Editing an antibody Fv against a DUF2000 domain-containing protein

The target was a DUF2000 domain-containing protein from Micromonospora sp. HK10.

Target sequence: MRTVIVLNRKLDVGRLLNVAGHLAVGLAAGAPDHGLFDLQTYRDADGDTHPDISAHPVIILKADNSNRIARLRVELSEAGVRSVDFVNTMADGGTARQLLDTAATAAADLEYYGIAFIGERAILDPLTKRFSLFK

Starting Fv, numbered sequentially along each chain: VH: QVQLQQSGAELVRAGSSVKMSCKASGYTFTFYFMNWVKQRPGQGLEWIGYISAYDGNTSYNEKFKGKTTLTVDRSSSTAYMQLRSLTSEDAAVYFCAREGGPYSRGYHEVMDSWGQGTTLTVSS VL: DIQMTQTTSSLSASLGDRVTISCRASQDIMGFLNWYQQKPDGTVKLLIYYTSRLQSGVPSRFSGSGSGTDYSLTISNLEHEDIATYFCQQNFENPQTFGGGTKLEIK

Predicted structure:
Amino acid sequence: MRTVIVLNRKLDVGRLLNVAGHLAVGLAAGAPDHGLFDLQTYRDADGDTHPDISAHPVIILKADNSNRIARLRVELSEAGVRSVDFVNTMADGGTARQLLDTAATAAADLEYYGIAFIGERAILDPLTKRFSLFK
Amino acid sequence: QVQLQQSGAELVRAGSSVKMSCKASGYTFTFYFMNWVKQRPGQGLEWIGYISAYDGNTSYNEKFKGKTTLTVDRSSSTAYMQLRSLTSEDAAVYFCAREGGPYSRGYHEVMDSWGQGTTLTVSS
Amino acid sequence: DIQMTQTTSSLSASLGDRVTISCRASQDIMGFLNWYQQKPDGTVKLLIYYTSRLQSGVPSRFSGSGSGTDYSLTISNLEHEDIATYFCQQNFENPQTFGGGTKLEIK
């Protein structure tokens, strides 16, 4: 089991971090079974708790552009893998504006910033083999 | 209006380097990517790579990695391409071409405006 | 790398004709296919992006179609100004790649 976040390499670092945060929250909070993430509470030597981080790896990959993320989203859907994506119309303004702008944009005109998903290595590896790690 | 004004024709000796420029006007330079494209006589177009005018992020066609260096000067709205260790294979016309980025309004990842081209000749 | 193939390297037609230029990708590019025009003086401009979206300022006699690996550019009612070389290009993945070009001549 692993969590994968694929990000558009054309974004600057501040936008990449913001998008990854939103994707992680949406993937975890929207999951039908939170047990998928195997959250662990850590205790330090003084007995103080440091909750909660997934025991599963979180792998951050880069995509050359929006178009590769759009293709991956289709492939994930065909494989029955739930995903959360972040598109350009979600990036600026308040939520009300973002909802309106997204509703006004055809699917073909959306620019993908990132996508997140969780699944078994055997299912995910074929879908992600063409993406590389951020250095 | 969007304009990309490229530097003039170059005649350069084999083994040396050349640096050509692409001066942008008519838009917010730092919101866009600048692509570079090679065209040899009687041949098609080859994508060299791009540079972000926002943060300097680059992507190169592997074929040109090590041959080329892309840079920008934001204060003058100018993109640069340096070619090194010139050979006869480098003799071509080189274009700069603007591409929308995450900060451009309604951006599309396409080369929507092109410079006039810079002709490079390499002498023995 | 995705190879783009334009099997017709040159094409001759008469004024007012309708011509179609073909472009094939070595793999599915999901409609991320653009068309450029290079005039005889060497100037290049974008005509069509995302298969069929007409760039601002381009005459409506230009149109694009296709899906998967097979794409085409259609020019209706040819005019003298349409004398040019036409390139397809994919921007689905890096490196971005171009077709070999189709040179259009008017009889």

All structures and binding outcomes described here were predicted by computer, not measured.

Round 1 combined heavy D55I with light F32R, and predicted binding was greatly reduced. Heavy Asp55 in CDR-H2 had rested against target Asp12, and light Phe32 in CDR-L1 against target Asn67. With isoleucine and a long, charged arginine in their places, the complex could not be modelled reliably, so neither edit could be singled out. The starting sequence remained the working design.

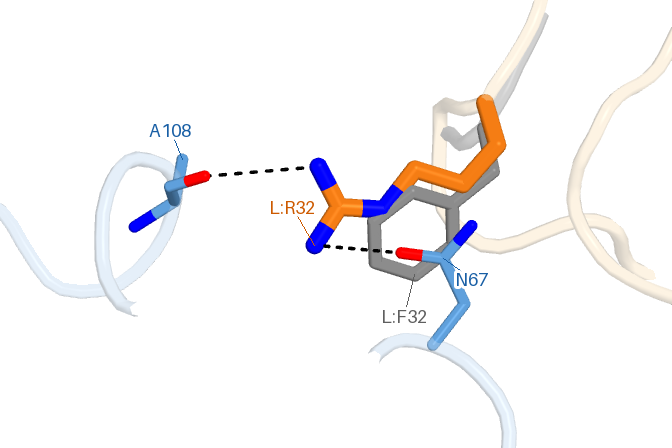
Light F32R is shown with target Asn67 and Ala108, with the old side chain in gray, the new one in orange and target residues in blue. In every panel, a dashed line is a polar contact in that particular model; the description keeps to bonds found in a majority of the models.

Round 2 tested light Y50F in CDR-L2, which was predicted to be neutral. Both rings lay against Ala108 on a target helix, and elsewhere heavy Pro102 gained a backbone hydrogen bond to target Tyr113. Alanine offers only a methyl side chain, which may explain why the tyrosine hydroxyl was dispensable. The edit was not kept.

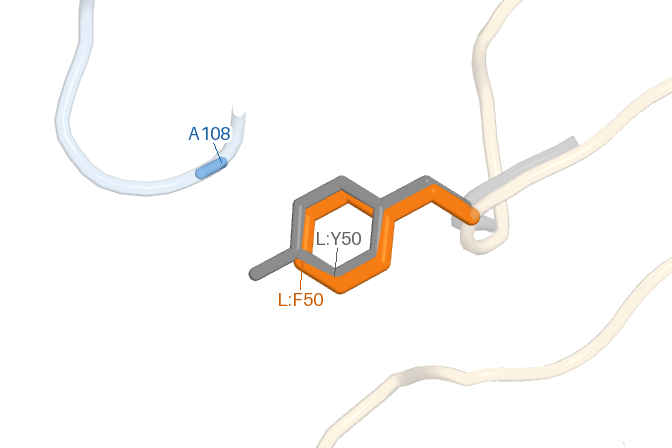
Light Y50F is shown with target Ala108.

In round 3, heavy H108R/light M30F came out far ahead in the prediction. Heavy His108 in CDR-H3 had only grazed target Asp109 and Glu111, whereas the longer, positively charged arginine lay against Asp109 and formed a salt bridge with it. In CDR-L1, phenylalanine took over the methionine's contact with target Arg71, offering a flat ring of the kind that often pairs well with arginine. Light Asn91 also gained a hydrogen bond to target Asn67, and light Glu93 a salt bridge to target Arg130. The credit could not be divided, and both edits entered the working design.

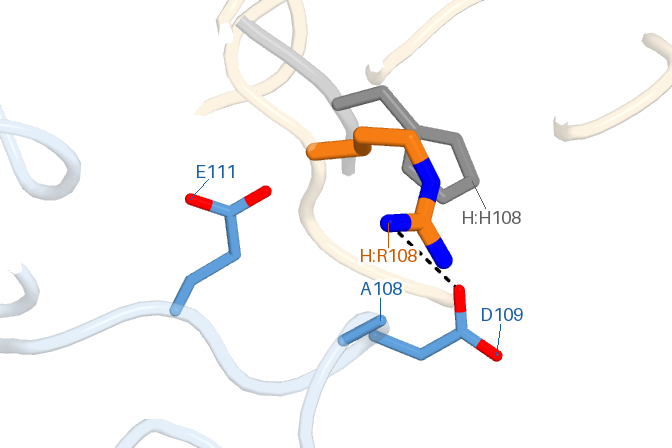
Heavy H108R is shown with target Ala108, Asp109 and Glu111.

Round 4 introduced heavy E109Y in CDR-H3, predicted to be strongly deleterious. The glutamate had formed a salt bridge with target Lys10 and hydrogen bonds with target Asn8 and the backbone of target Ser66, while lying close to the like charge of target Glu111. Tyrosine still touched Lys10, Ser66 and Glu111 but made none of those bonds. Losing the polar network apparently outweighed any relief from repulsion, and the glutamate stayed.

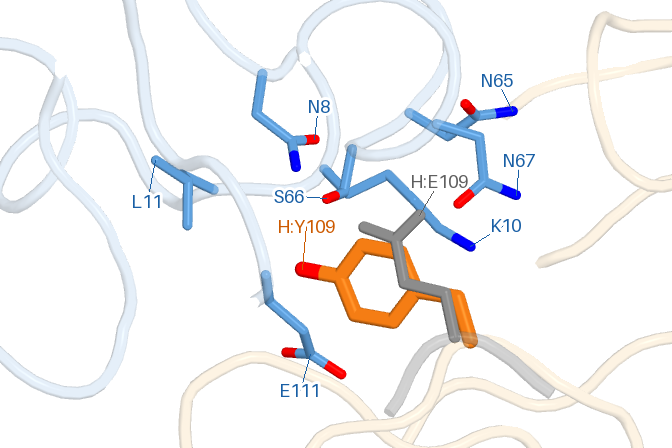
Heavy E109Y is shown with target Asn8, Lys10, Ser66 and Glu111.

With heavy F33P in round 5, predicted binding was reduced. This CDR-H1 phenylalanine had lain against Lys10 in a target loop, and proline made no lasting contact with the target. Heavy Pro102 came to touch Lys10 instead. The loss of a broad surface for the lysine chain was a plausible cause, although proline may also have strained the binder's backbone. The edit was dropped.

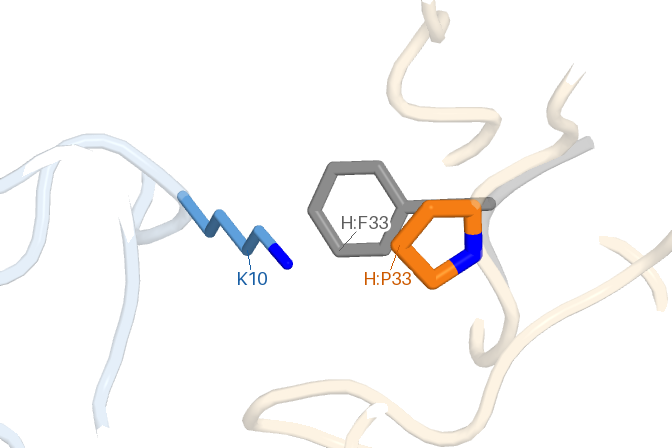
Heavy F33P is shown with target Lys10.

Round 6 brought heavy E99W in CDR-H3, which came out far behind in the prediction. The glutamate's salt bridge to target Lys10 gave way to simple packing by tryptophan, and heavy Glu109 lost its hydrogen bond to target Asn8. A bulky, uncharged ring seemed a poor substitute for a carboxylate beside the lysine's positive tip. The edit was discarded.

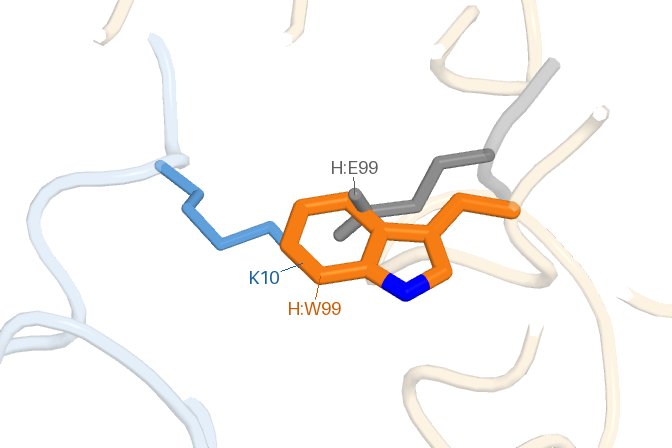
Heavy E99W is shown with target Lys10.

Light F30I, in round 7, was predicted to be very harmful. Phenylalanine at this CDR-L1 position had packed against Arg71 on a target helix, but isoleucine yielded no dependable model of the complex. With no new contacts to inspect, it could only be inferred that a short, branched side chain served less well than a ring. Light Phe30 was retained.

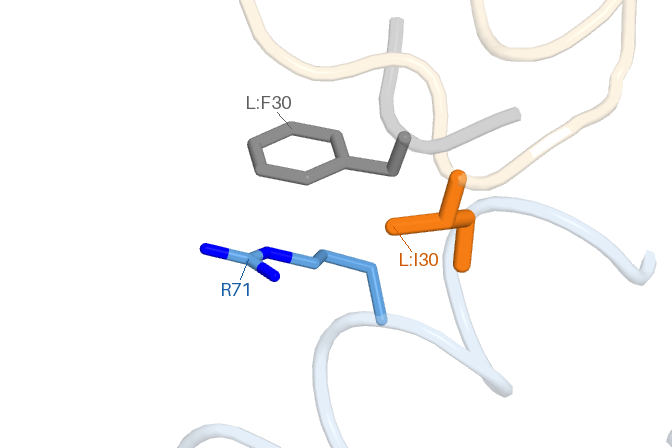
Light F30I is shown with target Arg71.

Round 8 tried light F32L in CDR-L1, and predicted binding was sharply reduced. Leucine touched target Asn67 just as phenylalanine had, so the local contact did not explain the drop. Farther off, heavy Arg108 lost its salt bridge to target Asp109, and heavy Glu109 its contacts with target Asn8 and Ser66, perhaps reflecting a shift in how the Fv sat. The working design was left as it was.

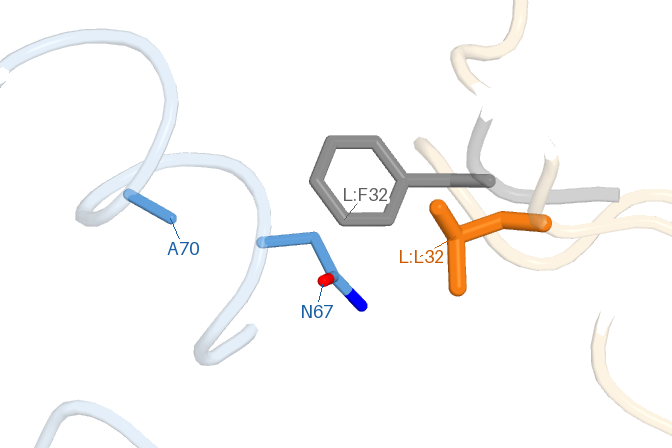
Light F32L is shown with target Asn67 and Ala70.

Round 9 paired heavy Y54H with light F32H, a combination predicted to be highly deleterious. The CDR-H2 histidine kept the tyrosine's packing against target Asp12 and added a hydrogen bond to it. The CDR-L1 histidine did the same at target Asn67, although light Asn91 lost a hydrogen bond to that residue. These contacts did not account for so large a loss, and neither edit could be blamed alone. Both were set aside.

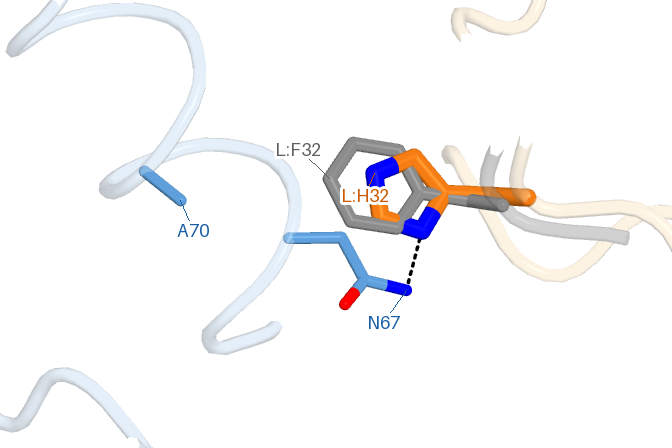
Light F32H is shown with target Asn67 and Ala70.

Heavy R108T, tested in round 10, left predicted binding essentially unchanged. Threonine at this CDR-H3 position still touched target Asp109 but could not form the salt bridge, and light Glu93 lost its pairing with target Arg130. Neither charge pair therefore appeared essential. This pointed toward light M30F as a source of the round 3 gain, though that edit was never tested alone. The working design kept the arginine.

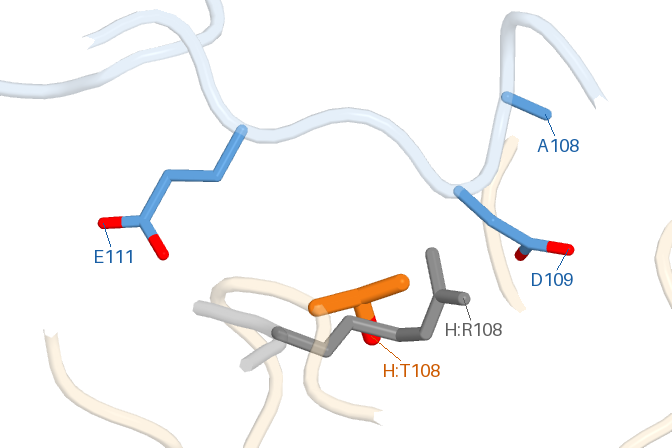
Heavy R108T is shown with target Ala108, Asp109 and Glu111.

In round 11, heavy E99D came out behind in the prediction, though less severely than tryptophan had. Aspartate preserved the salt bridge from CDR-H3 to target Lys10, and no other contact changed to explain the result. Being one methylene shorter, it may have met the lysine at a less favorable distance or angle. Glutamate remained in place.

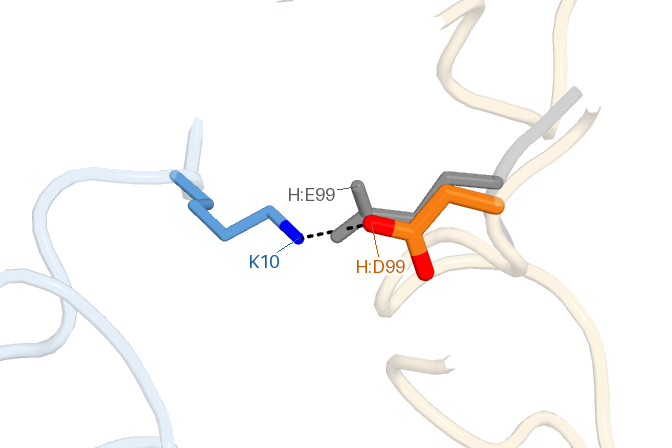
Heavy E99D is shown with target Lys10.

Round 12 made the framework edit light Y49L, which was predicted to be harmful. Tyrosine had only brushed target Asp109, and leucine had no persistent target contact. Heavy Arg108 lost its salt bridge to Asp109, and heavy Glu109 its contacts with target Asn8 and Ser66. The tyrosine may have helped position CDR-H3, mattering more than its slight contact suggested. The edit was not adopted.

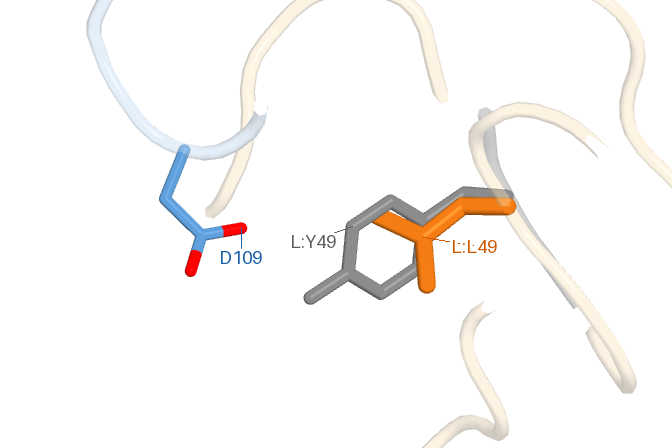
Light Y49L is shown with target Asp109.

Round 13 joined two light-chain edits, F32S/Y50H, and together they were predicted to be harmless. Serine in CDR-L1 kept the contact with target Asn67 and added a hydrogen bond, while histidine in CDR-L2 lay against target Ala108 as tyrosine had. A ring at light position 32 was thus not required in this pairing. The small hydroxyl may have suited the asparagine's amide, although one edit could have masked the other. Neither was carried forward.

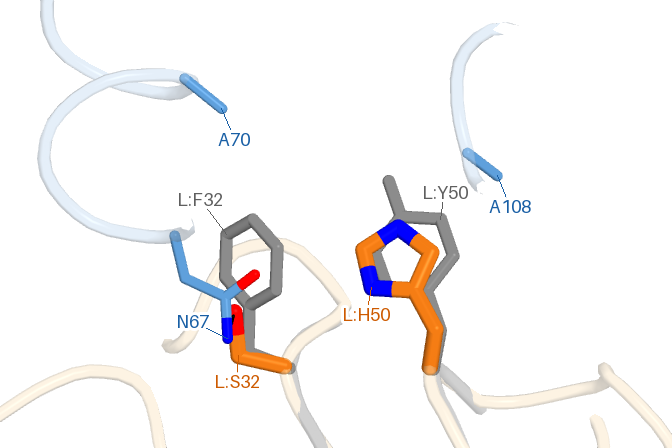
Light F32S/Y50H is shown with target Asn67, Ala70 and Ala108.

Round 14 examined heavy Y50I in CDR-H2, and the edit was predicted to be neutral. Tyrosine had packed against target Lys10, which the shorter isoleucine scarcely reached. That packing apparently contributed little, perhaps because heavy Phe33, Glu99 and Glu109 already engaged the lysine. The working design did not change.

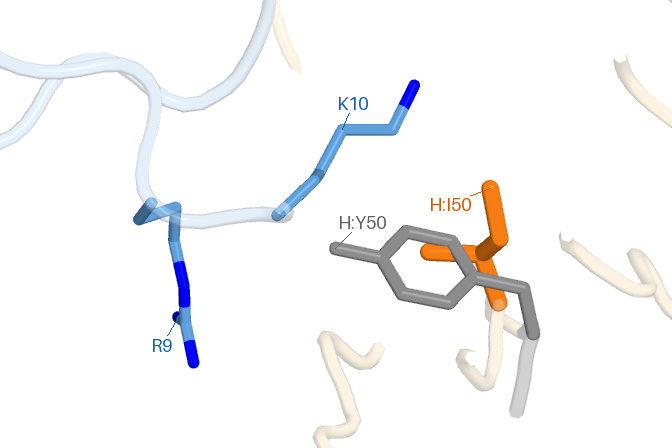
Heavy Y50I is shown with target Arg9 and Lys10.

In round 15, heavy Y50D was predicted to be beneficial. Aspartate gave up the tyrosine's packing on target Lys10 and formed a salt bridge with the neighboring target Arg9. Since isoleucine had shown no advantage in merely removing the ring, the gain probably came from placing a negative charge beside this basic loop. The edit joined the working design.

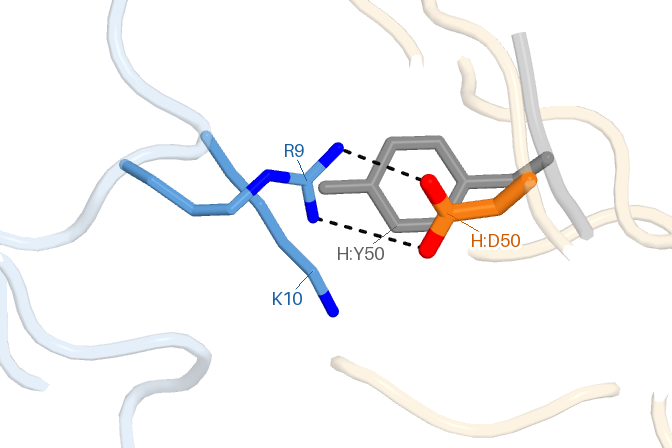
Heavy Y50D is shown with target Arg9 and Lys10.

The best design overall carried heavy Y50D/H108R and light M30F. Its predicted binding was greatly improved over the start, and its interface was modelled with confidence.

Final sequence: VH: QVQLQQSGAELVRAGSSVKMSCKASGYTFTFYFMNWVKQRPGQGLEWIGDISAYDGNTSYNEKFKGKTTLTVDRSSSTAYMQLRSLTSEDAAVYFCAREGGPYSRGYREVMDSWGQGTTLTVSS VL: DIQMTQTTSSLSASLGDRVTISCRASQDIFGFLNWYQQKPDGTVKLLIYYTSRLQSGVPSRFSGSGSGTDYSLTISNLEHEDIATYFCQQNFENPQTFGGGTKLEIK

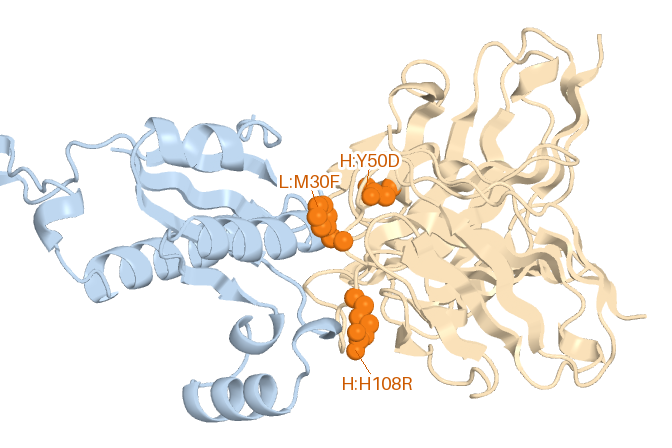
The whole final complex is shown with the target in pale blue, the binder in pale orange and the side chains that differ from the start as orange spheres.

Taken together, the predictions favored acidic side chains around the target's Arg9 and Lys10: aspartate at heavy 50 for the arginine, and glutamates at heavy 99 and 109 for the lysine, with heavy Phe33 packed alongside. They disfavored replacing either glutamate with an aromatic residue, shortening heavy Glu99, or putting proline at heavy 33.

At the target helix bearing Asn67 and Arg71, the predictions favored phenylalanine at light 30, and clearly not isoleucine. Light 32 was best left as phenylalanine: serine was tolerated alongside light Y50H, leucine was strongly disfavored, and arginine and histidine appeared only in pairs that fared poorly. Near target Ala108 and Asp109 there was more freedom, with several rings accepted at light 50 and either arginine or threonine at heavy 108, but framework Tyr49 of the light chain was preferred over leucine. Added hydrogen bonds did not by themselves ensure better predicted binding, and the one single edit that came out ahead traded dispensable packing for a complementary charge.